The target is mitochondrial inner membrane protease subunit 2 from the fungus Wallemia ichthyophaga. Its site is a stretch of strands and loops where hydrophobic side chains sit among charged ones, and the binder is a nanobody.

Target sequence: MKQSVKPLRFLGLLSVSYYFVHNCYSLVSIKGRSMQPSLNPDTNKLSSDILILNKWLPFSHFKHGDIIALRPPDNPNKLAIKRIIGLYGDTINDSYVDRGHCYVQGDETFHSIDSRQYGQISLGTIIGKGIAIVYPFDRLQWLH

Starting nanobody: EVQLVESGGGLVQAGGSLRLSCVASGIIDDDNFLAWYRQPPGNERDWVATIFRGSTFYADSVKGRFTVSRDNAKNTLYLQMNSLEPEDTATYYCWDQEREIWGQGTLVTVSS

Computed backbone of the complex, before any changes:
Amino acid sequence: MKQSVKPLRFLGLLSVSYYFVHNCYSLVSIKGRSMQPSLNPDTNKLSSDILILNKWLPFSHFKHGDIIALRPPDNPNKLAIKRIIGLYGDTINDSYVDRGHCYVQGDETFHSIDSRQYGQISLGTIIGKGIAIVYPFDRLQWLH
Amino acid sequence: EVQLVESGGGLVQAGGSLRLSCVASGIIDDDNFLAWYRQPPGNERDWVATIFRGSTFYADSVKGRFTVSRDNAKNTLYLQMNSLEPEDTATYYCWDQEREIWGQGTLVTVSS
């Protein structure tokens, strides 16, 4: 009965694959203006940009310019999207960025609460690294 | 190997202006994360400004006085420095994150 064993192995592979994808990647809808013009460039549009996040953070190498999703210190119940401006070894506004930390800013200077207000953040507050815009379809692009 | 060469530094009186240039020996484009840093005498190298794609970012101490810009046709990064103060005295460096290279630096001295 080799056919009966193959359906069970196939279902097991599907379950493992689903668990892996669900834990390593997410889709998030970007709200607000803090990353304009890079994200949500037209405030009059009815739709928001949708990003795919890589949540496999232990294997991620963070670089200057990366877009990240994080839990900000001023509102830890919300997801914030910011850009890395500084990493370990940088001095920004007379403050040295410590190991395991980064300095983040929104691309829209006037509509972002970021490291200018709350300082450097632990890399442990990062939920995921933005890899692509996947919707709306006229804005499909890689972010890195 | 791509190299970065800064120029435009010099002695200027407080309230004056200078424009720094950083010429790359290779192609730069909007996907290069390009930054200016400065090192005051006897101090650590401090971030000044960044240009990346359509966005510019500035340290608090220079916001409103300095402007970073890029001319991709000339492979050149610029820093326009206005309303200079003695505290702006430093060696200014350009940095290309993608290639992990620094320029050799250009000295800016602001006298009172």

All structures and changes in binding here are computed, not measured. Numbering runs sequentially along each chain, not by an antibody scheme.

At the start, the nanobody's CDR1 and CDR3 loops meet target H64, CDR2 lies against target R83, and framework W47 rests on target I85 and I92. Each round alters the parent sequence, meaning the best design so far.

Q: What's the likely effect of R53V/S55Y in CDR2?

A: Likely a large loss in binding. In the parent sequence, R53 hydrogen-bonds to the backbone of target L143 and H144, and S55 to target D107. The variant has no reliable pose. Losing those bonds may outweigh any relief from removing a positive charge near target R83.

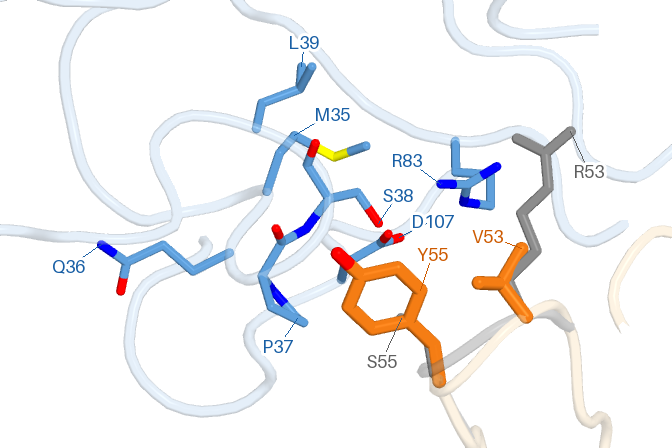
R53V/S55Y overlaid on the parent pose near target P37, R83 and D107, with old side chains gray, new ones orange and target residues blue. In every panel, a dashed line is a polar contact in that particular model; only those that persist from model to model count as bonds in the text.

Q: If F33S/Q97S were built, would it beat the parent sequence?

A: Probably not; it is predicted to fall far short. F33 in CDR1 rests against target H64 and G65, and Q97 in CDR3 also meets H64. Two small serines may leave that patch uncovered, though no convincing complex emerges to confirm it.

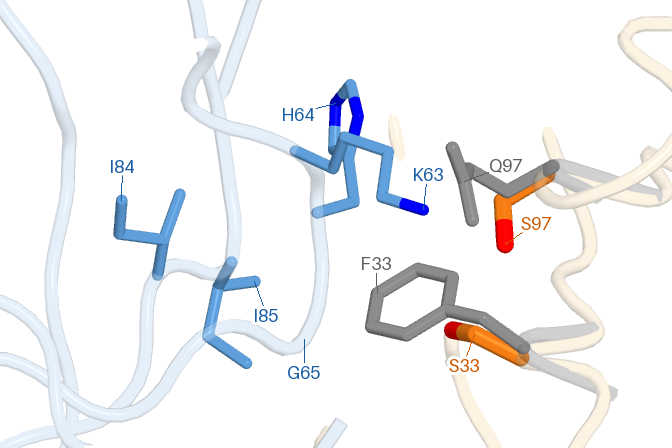
F33S/Q97S overlaid on the parent pose near target H64, G65 and I85.

Q: Does F33L/F52Y give the target a stronger partner?

A: No, a much weaker one is predicted. Both phenylalanines touch target G65, and F52 in CDR2 also lies against target R83. One substitution removes a ring and the other adds a hydroxyl, but with the pose uncertain, neither can be singled out.

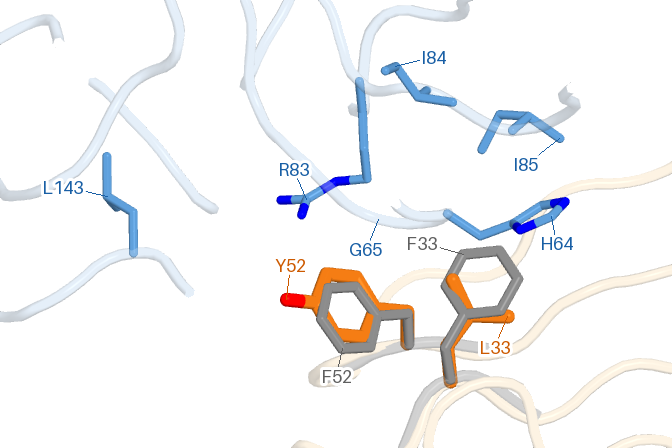
F33L/F52Y overlaid on the parent pose near target H64, G65 and R83.

Q: What should we expect from W95E in CDR3?

A: A steep drop in predicted binding. W95 leans on target H64, while the glutamate variant finds no dependable placement. This substitution comes alone, suggesting that a smaller, charged side chain cannot replace the broad aromatic surface.

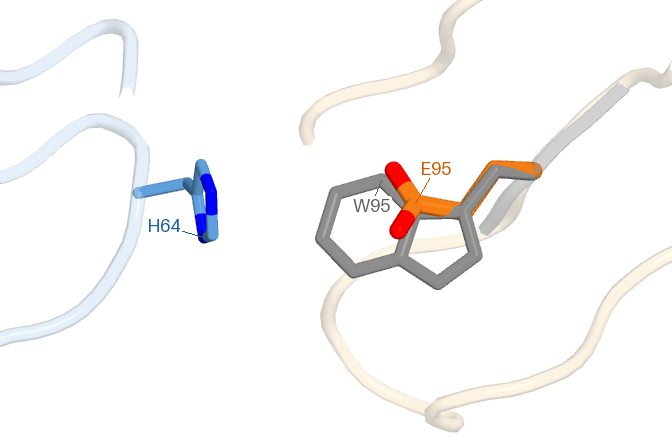
W95E overlaid on the parent pose beside target H64.

Q: Would a nanobody carrying F33H/F57Y outdo the parent sequence?

A: Probably not; its modelled binding is far worse. F57 in CDR2 nestles among target R83, I85, Q105 and D107, while F33 covers target H64 and G65. Both substitutions keep a ring but add polarity. The new contacts are unresolved, and either could be responsible.

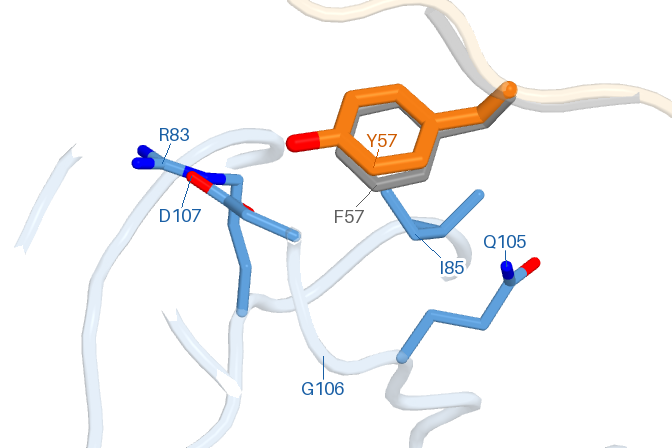
F57Y overlaid on the parent pose among target R83, I85, Q105 and D107.

Q: Can we expect a stronger partner from S55G/A59V in CDR2?

A: No, likely a far weaker one. Glycine removes the hydroxyl that bonds to target D107, and valine adds bulk where A59 only grazes target N93. A looser loop or crowding might be at fault, but there is no trustworthy pose to inspect.

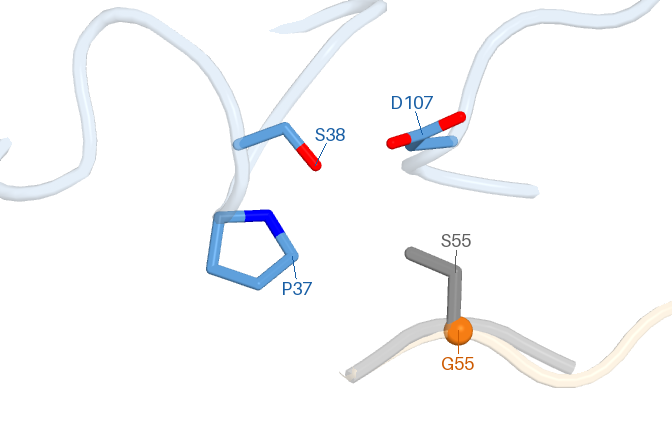
S55G overlaid on the parent pose near target P37, S38 and D107.

Q: How is F33Y/R53P likely to affect binding?

A: A large loss is predicted. Tyrosine adds a hydroxyl to the ring beside target H64 and G65. Proline removes the arginine that reaches the target's C-terminal backbone and may also distort CDR2. The variant's placement is uncertain, and the starting design remains the parent sequence.

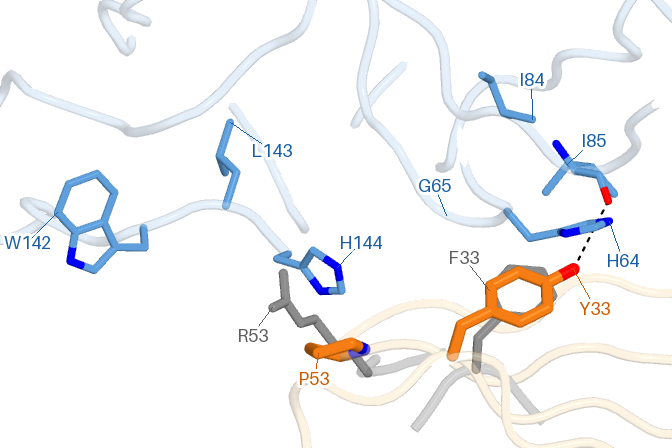
F33Y/R53P with target H64, G65, L143 and H144.

Q: Assuming F52L/T56E were built, would it beat the parent sequence?

A: Most likely, yes, and both CDR2 substitutions carry forward. L52 keeps the contacts phenylalanine makes with target G65 and R83. E56 just brushes target T109, where threonine has no lasting contact. Leucine may fit more comfortably, but such similar contacts don't explain the gain or show which change earns it.

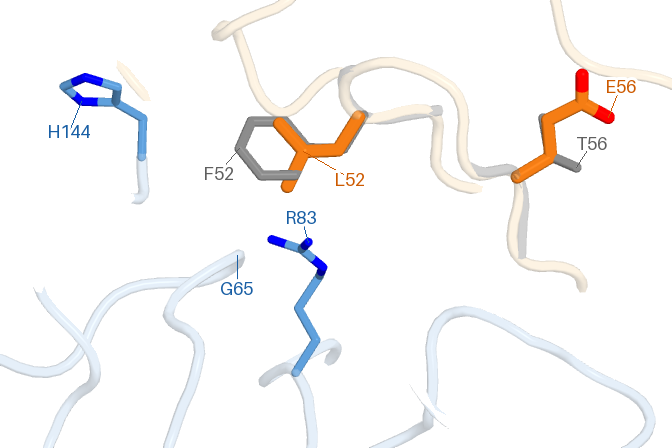
F52L/T56E with target G65, R83 and H144.

Q: Does D31N/Y58M make a stronger partner than this parent sequence?

A: Yes, a stronger one is predicted, and both substitutions stay. In CDR1, N31 sits against target H144 as aspartate does, but without the charge. Position 58 in CDR2 has no steady contact before or after. Binder F33 now also reaches target I85, so the pair may help by subtly reseating the interface.

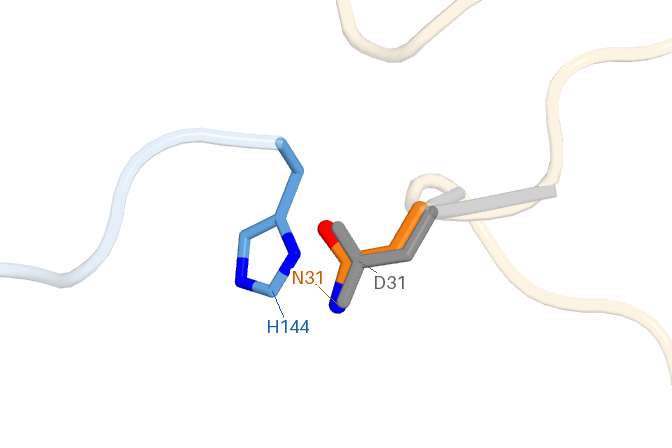
D31N beside target H144.

Q: What's the likely effect of E56S?

A: Likely no real change, so E56 stays. Serine and glutamate both only skim target T109. The negative charge seems dispensable here, which hints that L52 matters more in the F52L/T56E pair, without proving it.

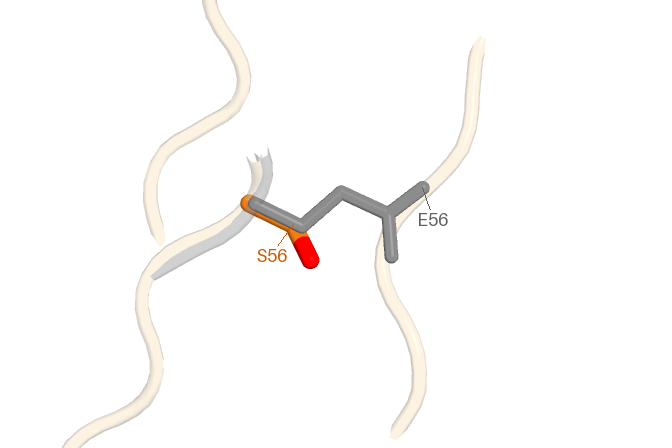
E56S, with no target residue near enough to be drawn.

Q: If N31H/Q97G were made, would it bind better than the parent sequence?

A: Probably not; it is expected to trail by a wide margin. N31 touches target H144 and Q97 touches target H64. Histidine adds bulk at the first contact, while glycine removes the side chain at the second. Without a credible pose, their effects can't be separated.

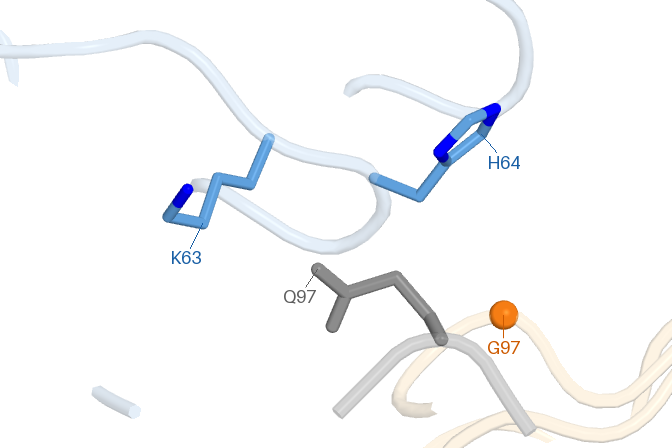
Q97G with target K63 and H64.

Q: Does S55L offer the target a stronger partner?

A: Yes, predicted binding improves, and L55 joins the parent sequence. Serine's hydrogen bond to target D107 goes, but leucine stays against that residue and also reaches target P37. Nonpolar contact with the proline ring plausibly repays the loss of a bond for which water can compete.

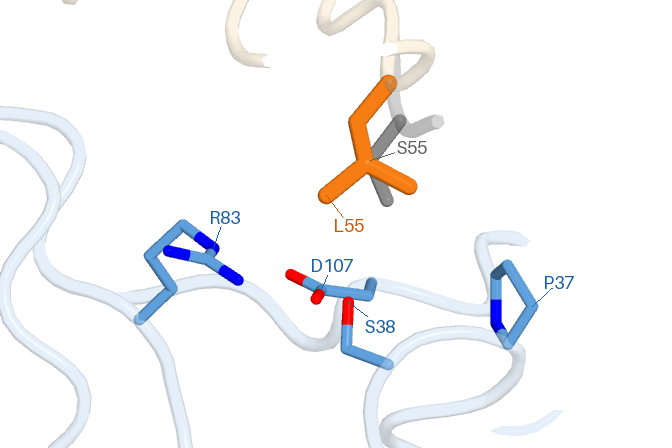
S55L with target P37, S38, R83 and D107.

Q: What is F57I likely to do?

A: It is predicted to weaken binding sharply. F57 spans target R83, I85, Q105 and D107, and with isoleucine no clear binding mode remains. Hydrophobicity alone seems insufficient: a flat ring can probably cover this surface in a way a shorter, branched side chain cannot.

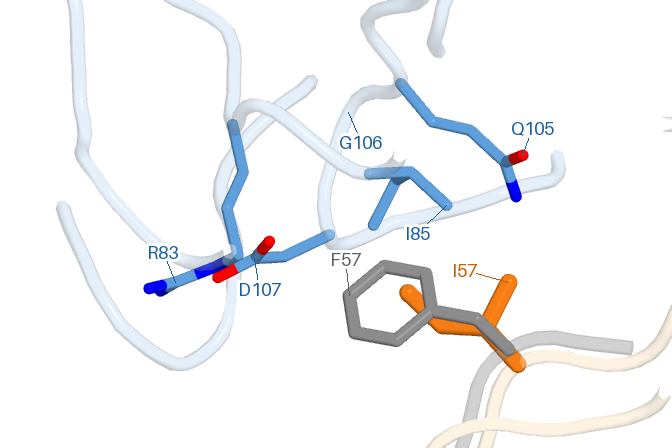
F57I among target R83, I85, Q105 and D107.

Q: Would L55K/F57P come out ahead of the parent sequence?

A: Probably not; its computed binding falls far behind. Lysine puts a charge where leucine meets target P37 and D107, and proline removes the neighbouring aromatic ring. The new contacts can't be placed reliably. Given F57I, losing the ring could be enough, so this says little about lysine.

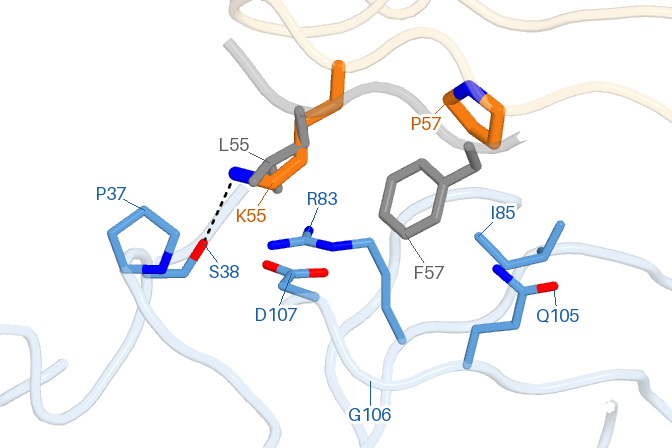
L55K/F57P with target P37, R83, I85 and D107.

Q: Does F33Y on its own make a stronger partner?

A: No, a roughly equivalent one is predicted, so F33 stays. Tyrosine still covers target H64 and G65, but trades packing against target I85 for a hydrogen bond to its backbone. Elsewhere, binder Q97 picks up target K63, and binder Y37 loses its packing against target D90. These exchanges appear to cancel. That casts suspicion on proline in F33Y/R53P, although the parent sequence differs between the two rounds.

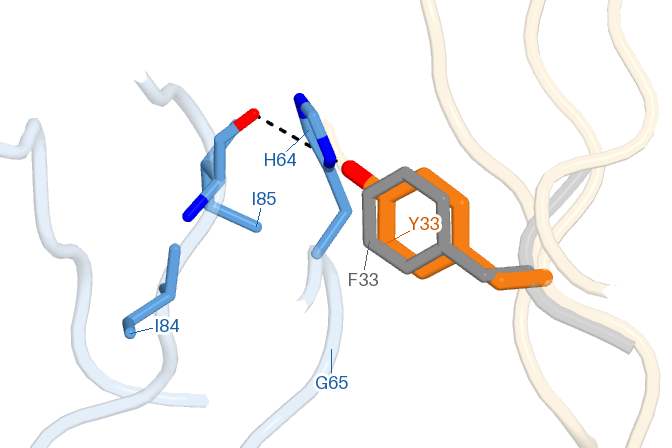
F33Y with target H64, G65, I84 and I85.

Q: What effect should we expect from L52G?

A: Likely a large loss in binding. In the current parent sequence L52 presses against target R83, whereas glycine makes no sustained contact. Binder F33 gains target R83 but lets go of target H64, perhaps shifting toward the gap. Position 52 seems to need a side chain to fill that space.

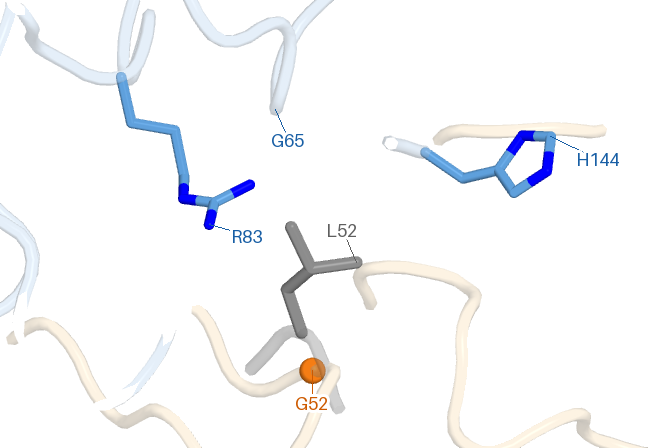
L52G with target G65, R83 and H144.

The best design overall carries D31N/F52L/S55L/T56E/Y58M and is predicted to bind far better than the starting nanobody.

Final sequence: EVQLVESGGGLVQAGGSLRLSCVASGIIDDNNFLAWYRQPPGNERDWVATILRGLEFMADSVKGRFTVSRDNAKNTLYLQMNSLEPEDTATYYCWDQEREIWGQGTLVTVSS

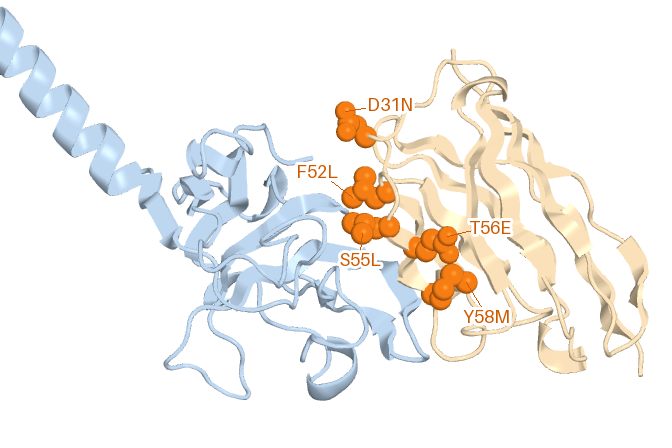
The final complex, with the target pale blue, the nanobody pale orange and side chains that differ from the start as orange spheres.

Against this target, the predictions favor a hydrophobic CDR2 face: phenylalanine at 57 across target R83, I85, Q105 and D107, leucine at 52 against target R83, and leucine at 55 reaching target P37. Around target H64 they favor aromatic rings, with tryptophan at binder position 95 and either phenylalanine or tyrosine at 33. Binder position 56 accepts glutamate or serine.

N31 and M58 are favored as a pair, and the case for keeping R53 and Q97 rests only on double substitutions. The framework supplies contacts that no round tests: W47 covers target I85 and I92 and forms a backbone hydrogen bond with target T91, Y37 bonds to target D90, and D60 bonds to target N93.

The clearest things to avoid, by these predictions, are emptying binder position 52, swapping the ring at 57 for a branched side chain, and replacing W95 with an acid.